Student: This site on 5-hydroxyisourate hydrolase from Halalkalibacterium halodurans mixes greasy strand side chains with polar loops. How can a binder cover the first while satisfying the second?

The target sequence: MSGKVTTHVLDTSCGKPAAGVVVELWRIVEGGESELLTKAVTNQDGRLDKPLLTENKMARGVYELRFQVGDYFLRNGFVNQAYPFLHVIPVRFGLEDVNEHYHVPLLVAPGGYSTYRGS

The starting 83-residue minibinder: NNGMSGAEAEAALRRGRAIVQLPLDPIRRYLAESLPNYSADEKRERIRQFVKHIHDFVKDYPDVQAVMGEFDAEVQKILDGIQ

Tutor: Every structure and binding outcome here is computed rather than measured. Each variant is compared with the parent sequence, the best so far. Edited residues are the binder's, and their partners are the target's.

Student: In helix 2, Gln49 has no stable partner and His53 rests on Pro17. Are Q49E and H53N tolerated without loss of affinity?

Tutor: Yes, predicted affinity even improves greatly, and both carry forward. Asn53 hydrogen-bonds to the Gly15 backbone, and Glu49 grazes Lys16. The bond or the opposite charges may help, but neither edit is isolated.

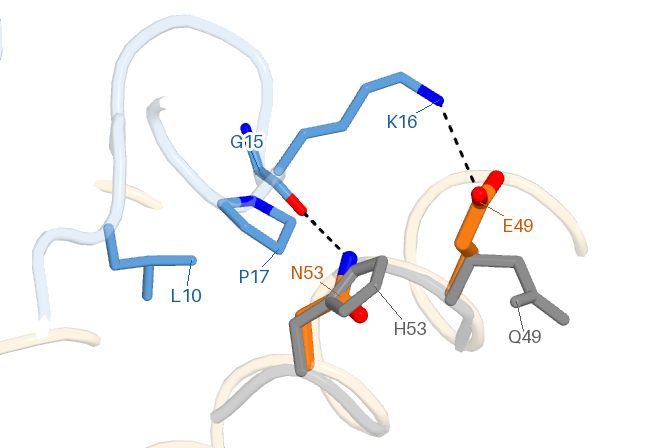
H53N and Q49E near target Gly15, Lys16 and Pro17, with old side chains gray, new ones orange and target residues blue. These views use one predicted model apiece and draw its polar contacts as dashes; the text counts only contacts that most of the models share.

Student: Pro26 in helix 1 touches Thr12, and Asn53 bonds to Gly15. Will the target be bound less tightly after P26S and N53T?

Tutor: Yes, far less tightly in the prediction. Ser26 still meets Thr12, while Thr53 lies against Leu10 and Pro17 without the backbone bond, possibly a costly loss.

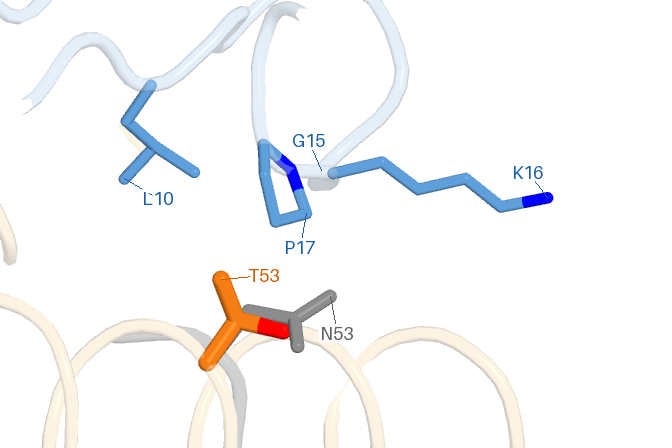
N53T beside target Leu10, Gly15 and Pro17.

Student: Ile19 in helix 1 meets Tyr116, and Ile54 in helix 2 meets Leu10. Where does I19L with I54V land?

Tutor: Below the parent sequence, as modelled. Leu19 loses Tyr116 and the shorter Val54 hardly reaches Leu10, suggesting looser hydrophobic packing.

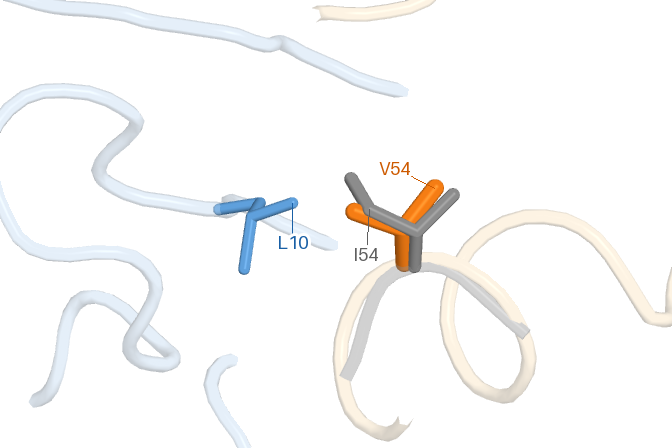
I54V beside target Leu10.

Student: Tyr30 in helix 1 touches Cys14, and Val58 in helix 2 grazes Tyr116. Suppose Y30M and V58Y were introduced?

Tutor: Little change in binding is predicted. Met30 skims Ser13 and Cys14, and Tyr58 skims Leu107 and Tyr116, perhaps too lightly to matter.

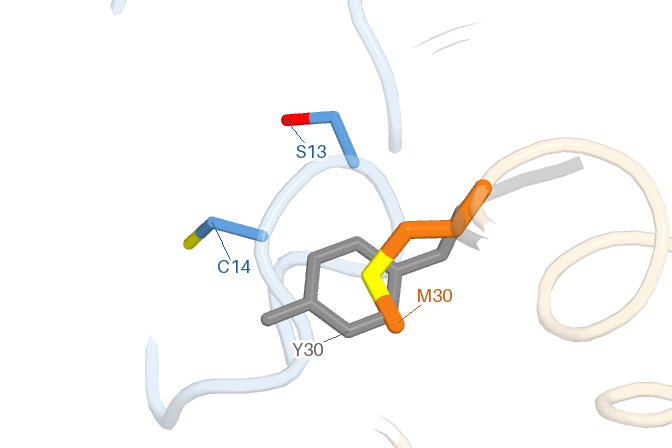
Y30M beside target Ser13 and Cys14.

Student: Ser34 in helix 1 brushes Ser13, as Val58 does Tyr116. Are S34Q and V58W tolerated?

Tutor: Yes, with computed affinity about unchanged. Gln34 still brushes Ser13, and Trp58 hydrogen-bonds to Tyr116 without evident benefit.

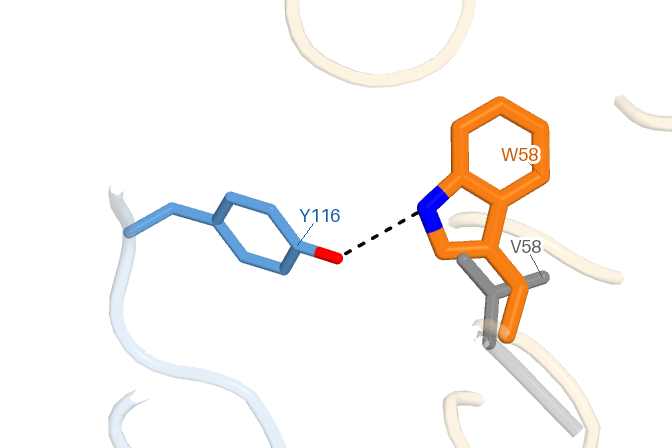
V58W beside target Tyr116.

Student: Asn53 bonds to Gly15, and loop residue Tyr61 lies against Tyr116 and Gly118. Will N53L and Y61Q loosen binding?

Tutor: Yes, weaker binding is expected. Leu53 touches Leu10, Lys16 and Pro17, while Gln61 keeps Gly118 and bonds to the Ser119 backbone. Leucine's side chain cannot hydrogen-bond, which may contribute.

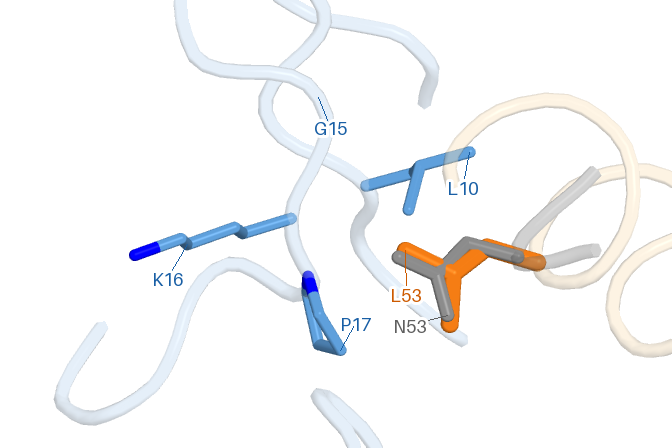
N53L among target Leu10, Gly15, Lys16 and Pro17.

Student: In helix 2, Phe50 covers Thr12 and Gly15, while Phe57 nestles among His8, Val9, Leu10, Pro105, Leu107 and Tyr116. Where does F50M with F57L land?

Tutor: Far below the parent sequence in predicted binding. Met50 keeps both partners, but Leu57 loses Val9 and Leu10. A broad ring probably fills this strand surface better, though either edit could be responsible.

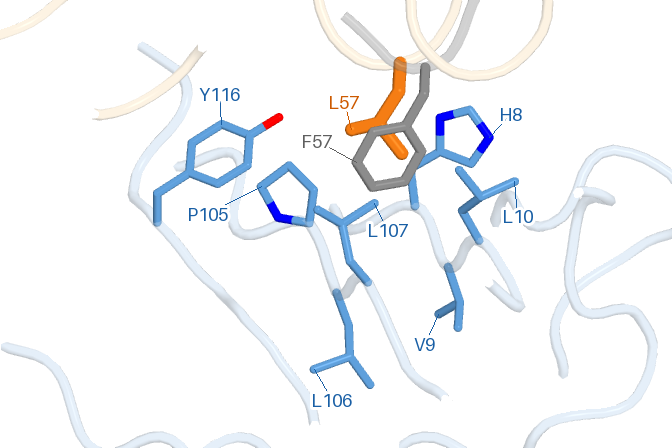
F57L among target His8, Val9, Leu10 and Leu107.

Student: Suppose those same phenylalanines change, along with Tyr30 against Cys14. What would Y30V, F50Y and F57M do?

Tutor: Predicted binding would weaken greatly. No reliable arrangement of the complex emerges, so contacts cannot explain why.

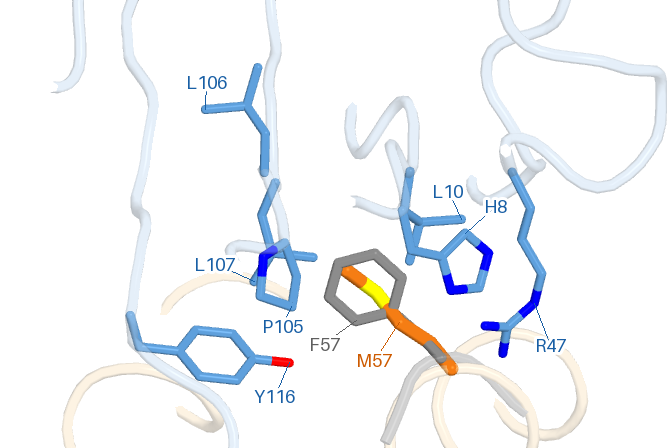
F57M with target His8, Leu10, Pro105 and Leu107.

Student: In helix 1, Pro23 lacks a regular partner and Ser34 brushes Ser13. Are P23F and S34N tolerated?

Tutor: Yes, modelled affinity even improves, and both join the parent sequence. Phe23 reaches Leu10, Leu107 and Tyr116, plausibly burying more greasy surface, although Asn34, still brushing Ser13, may contribute.

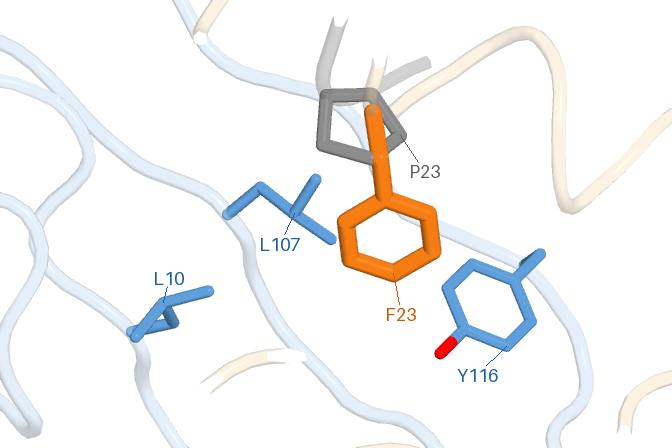
P23F beside target Leu10, Leu107 and Tyr116.

Student: Leu22 in helix 1 touches Ser114 and Tyr116, Asn53 bonds to Gly15, and Tyr61 now meets Gly118 and Ser119. Will L22V, N53T and Y61D loosen binding?

Tutor: No, it is predicted to be about equally tight. Val22 makes only glancing contacts, and Asp61 keeps Ser119. This time Thr53 preserves the Gly15 backbone bond, perhaps explaining the tolerance.

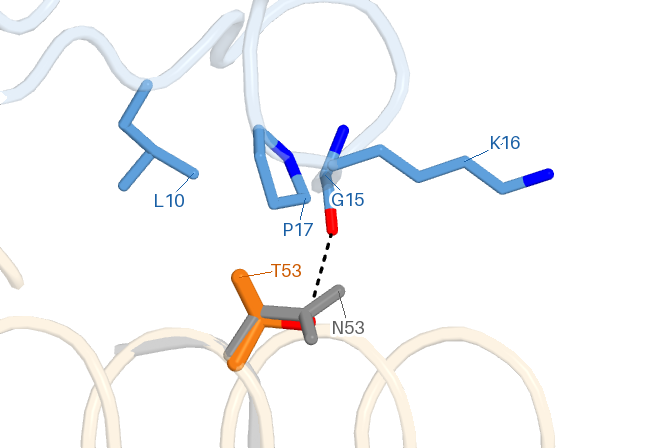
N53T beside target Gly15, Lys16 and Pro17.

Student: Asn53 has that bond, while Gln65 in helix 3 has no lasting contact. Where does N53H with Q65M land?

Tutor: On par, by prediction. His53 rests on Lys16 and Pro17, and Met65 stays free. Binder Tyr30 and Asn34 gain bonds to the target backbone, possibly compensating, so asparagine seems dispensable here.

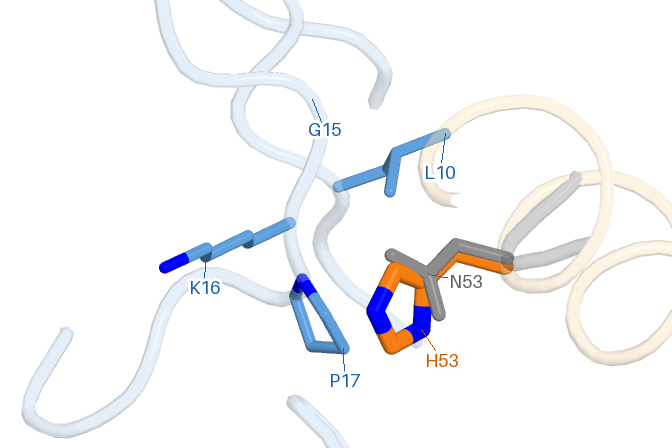
N53H beside target Gly15, Lys16 and Pro17.

Student: Tyr61 touches Gly118 and Ser119, and Ala66 in helix 3 is unengaged. Suppose Y61E and A66L were introduced?

Tutor: Binding is expected to improve, and both carry forward. Glu61 lies against His103 and hydrogen-bonds to Tyr116, while binder Pro62 and Asp63 engage Ser119. Leu66 stays unengaged, so a better-seated loop is a plausible reason.

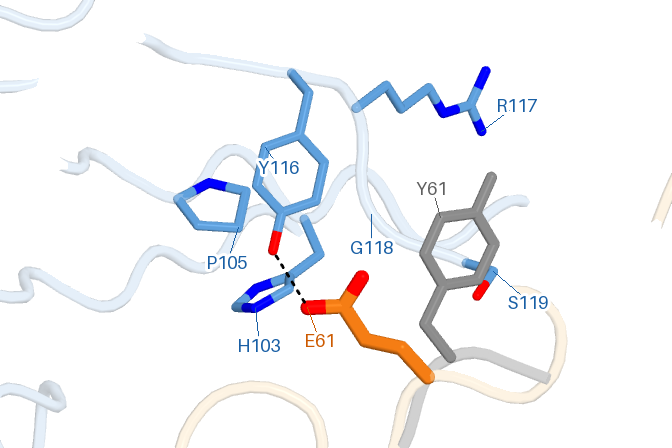
Y61E among target His103, Tyr116, Gly118 and Ser119.

Student: Ile19 touches Tyr116, and Glu61 meets both Tyr116 and His103. Are I19W and E61S tolerated?

Tutor: No, predicted affinity drops. Trp19 keeps Tyr116, Ser61 bonds to the Gly118 backbone instead, and binder Phe23 loses Leu10. Tryptophan's bulk may disturb neighbouring packing, though serine could share the blame.

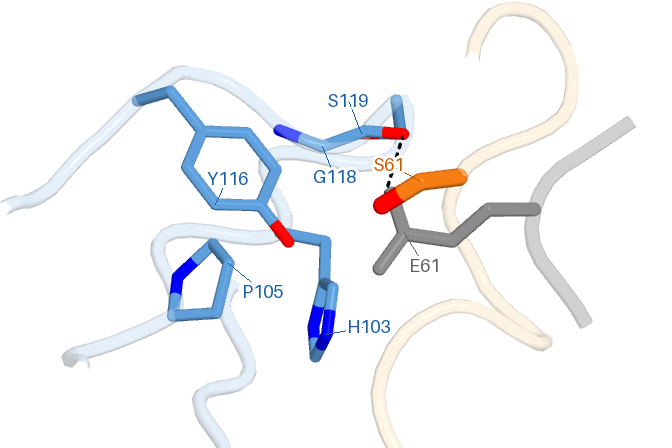
E61S among target His103, Tyr116 and Gly118.

Student: Loop residue Lys59 sits near Arg47, another positive charge, and Glu61 bonds to Tyr116. Will K59Q and E61T loosen binding?

Tutor: No, modelled binding is about as tight. Gln59 grazes Arg47, and Thr61 bonds to the Gly118 backbone. Any relief from repulsion may be offset by binder Asp56 losing its salt bridge to Arg47.

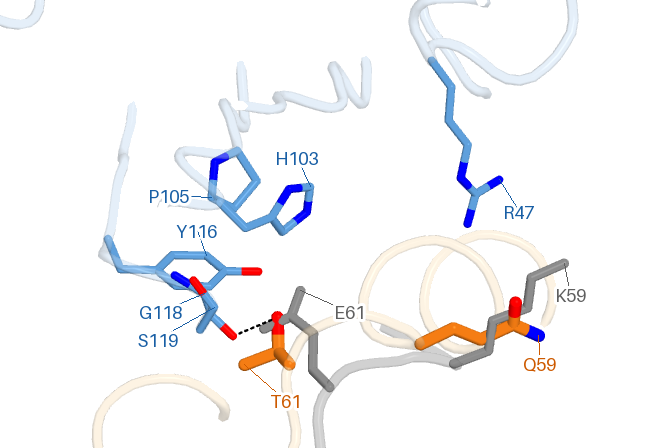
E61T and K59Q with target Arg47, Tyr116 and Gly118.

Student: Pro26 touches Thr12, while Ala9 in helix 1 and loop residue Tyr38 lack partners. Where do A9R, P26A and Y38F land together?

Tutor: Slightly above the parent sequence in predicted binding, and all carry forward. Ala26 keeps Thr12, and the other two remain free. Binder Asn34 and Phe50 settle against Ser13 and Leu10 respectively, perhaps because alanine suits the helix better.

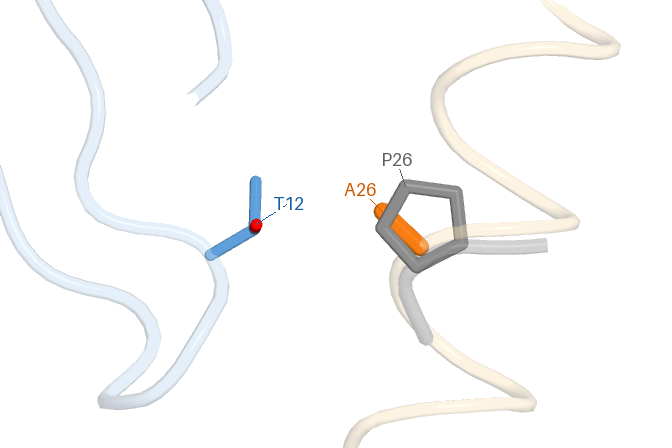
P26A beside target Thr12.

Student: Phe23 covers Leu10, Leu107 and Tyr116, and Asn34 meets Ser13. Suppose F23Q and N34S were introduced?

Tutor: Little change is expected. Gln23 keeps only Leu107, but Ser34 bonds to the Ser13 backbone and binder Leu22 regains Leu107, which may compensate.

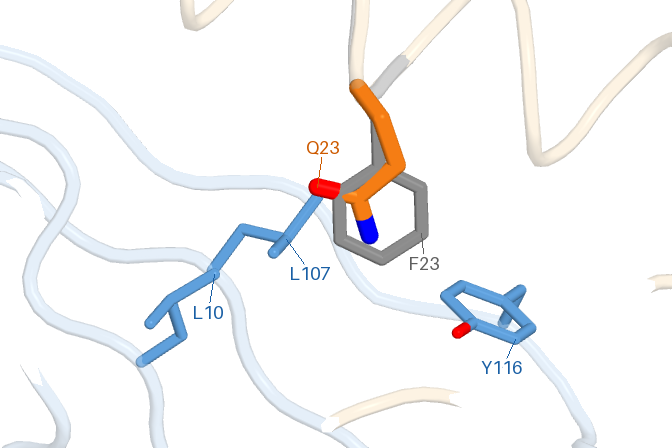
F23Q beside target Leu10, Leu107 and Tyr116.

Student: Leu13 in helix 1 has no partner, Lys59 neighbours Arg47, and Glu61 meets His103 and Tyr116. Are L13K, K59A and E61D tolerated?

Tutor: Yes, with similar computed affinity. Lys13 and Ala59 make no lasting contact, and Asp61 bonds to Ser119. Again the repulsion and binder Asp56's salt bridge vanish together, possibly cancelling out.

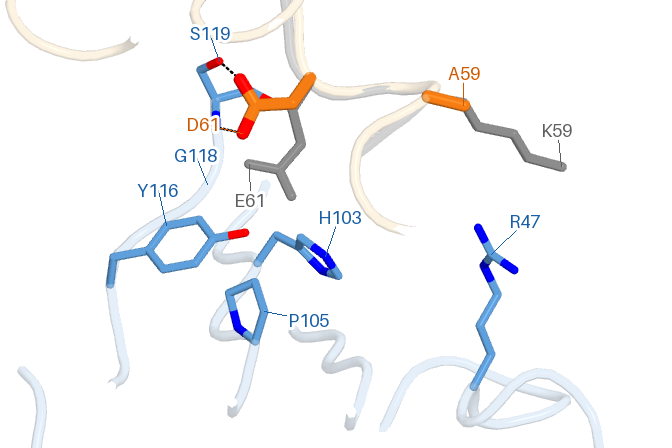
E61D and K59A with target Arg47, Tyr116 and Ser119.

Student: Phe23 covers Leu10, Leu107 and Tyr116, whereas loop residue Ser5 and Val51 in helix 2 are unengaged. Will S5T, F23H and V51A loosen binding?

Tutor: No, predicted binding holds about level. His23 keeps only Leu107 and the others stay unengaged, suggesting phenylalanine's wider reach is optional.

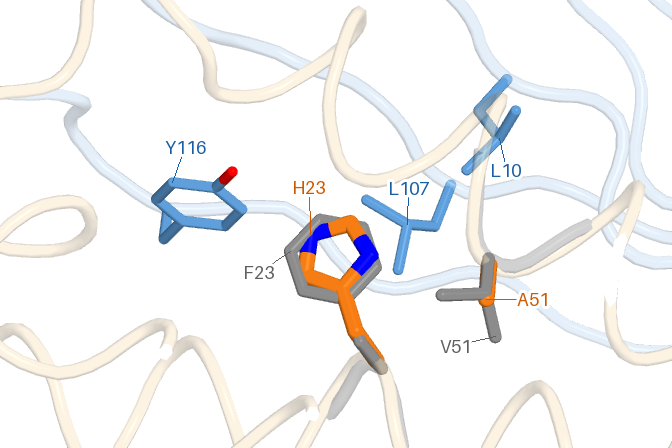
F23H and V51A with target Leu10, Leu107 and Tyr116.

Student: Asn53 meets Gly15 and Pro17, and Glu61 meets His103 and Tyr116. Where does N53H with E61Q land?

Tutor: On par, as modelled. His53 rests on Lys16 and Pro17, and Gln61 retains the Tyr116 hydrogen bond, so a negative charge appears unnecessary there.

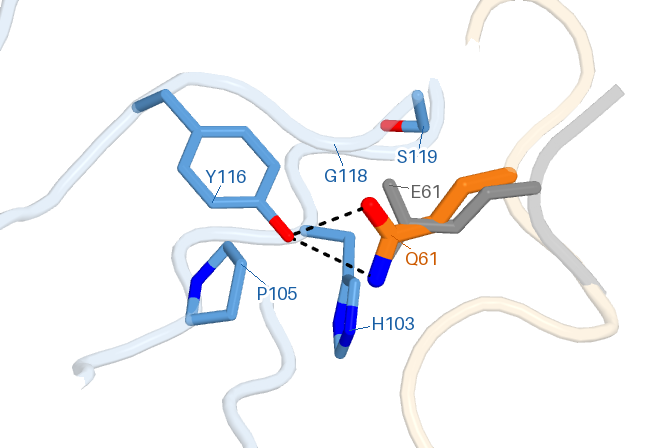
E61Q among target His103, Tyr116 and Gly118.

Student: Which design ranks best overall?

Tutor: The one carrying A9R, P23F, P26A, S34N, Y38F, Q49E, H53N, Y61E and A66L, predicted to bind far better than the start.

Its sequence: NNGMSGAEREAALRRGRAIVQLFLDAIRRYLAENLPNFSADEKRERIREFVKNIHDFVKDEPDVQLVMGEFDAEVQKILDGIQ

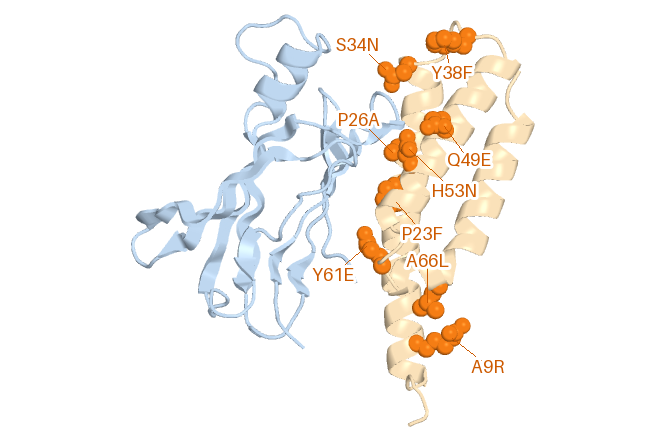
The final complex, with the target pale blue, the binder pale orange and side chains that differ from the start as orange spheres.

Student: So what does this target want from a binder?

Tutor: The predictions favor a hydrophobic centre: binder Phe57 on the strands, Phe50 and Ile54 around target Leu10, and Ile19 against target Tyr116. They favor a side chain at binder position 23 that reaches target Leu107, whether phenylalanine, glutamine or histidine.

At the rim they favor polar binder residues: asparagine or histidine at 53, alongside Glu49, and glutamate or glutamine at 61, where threonine and aspartate also pass. They disfavor replacing the two central phenylalanines together, and variants carrying leucine or tryptophan at 19, leucine at 53, or Ser26 with Thr53, though each warning rests on combined edits.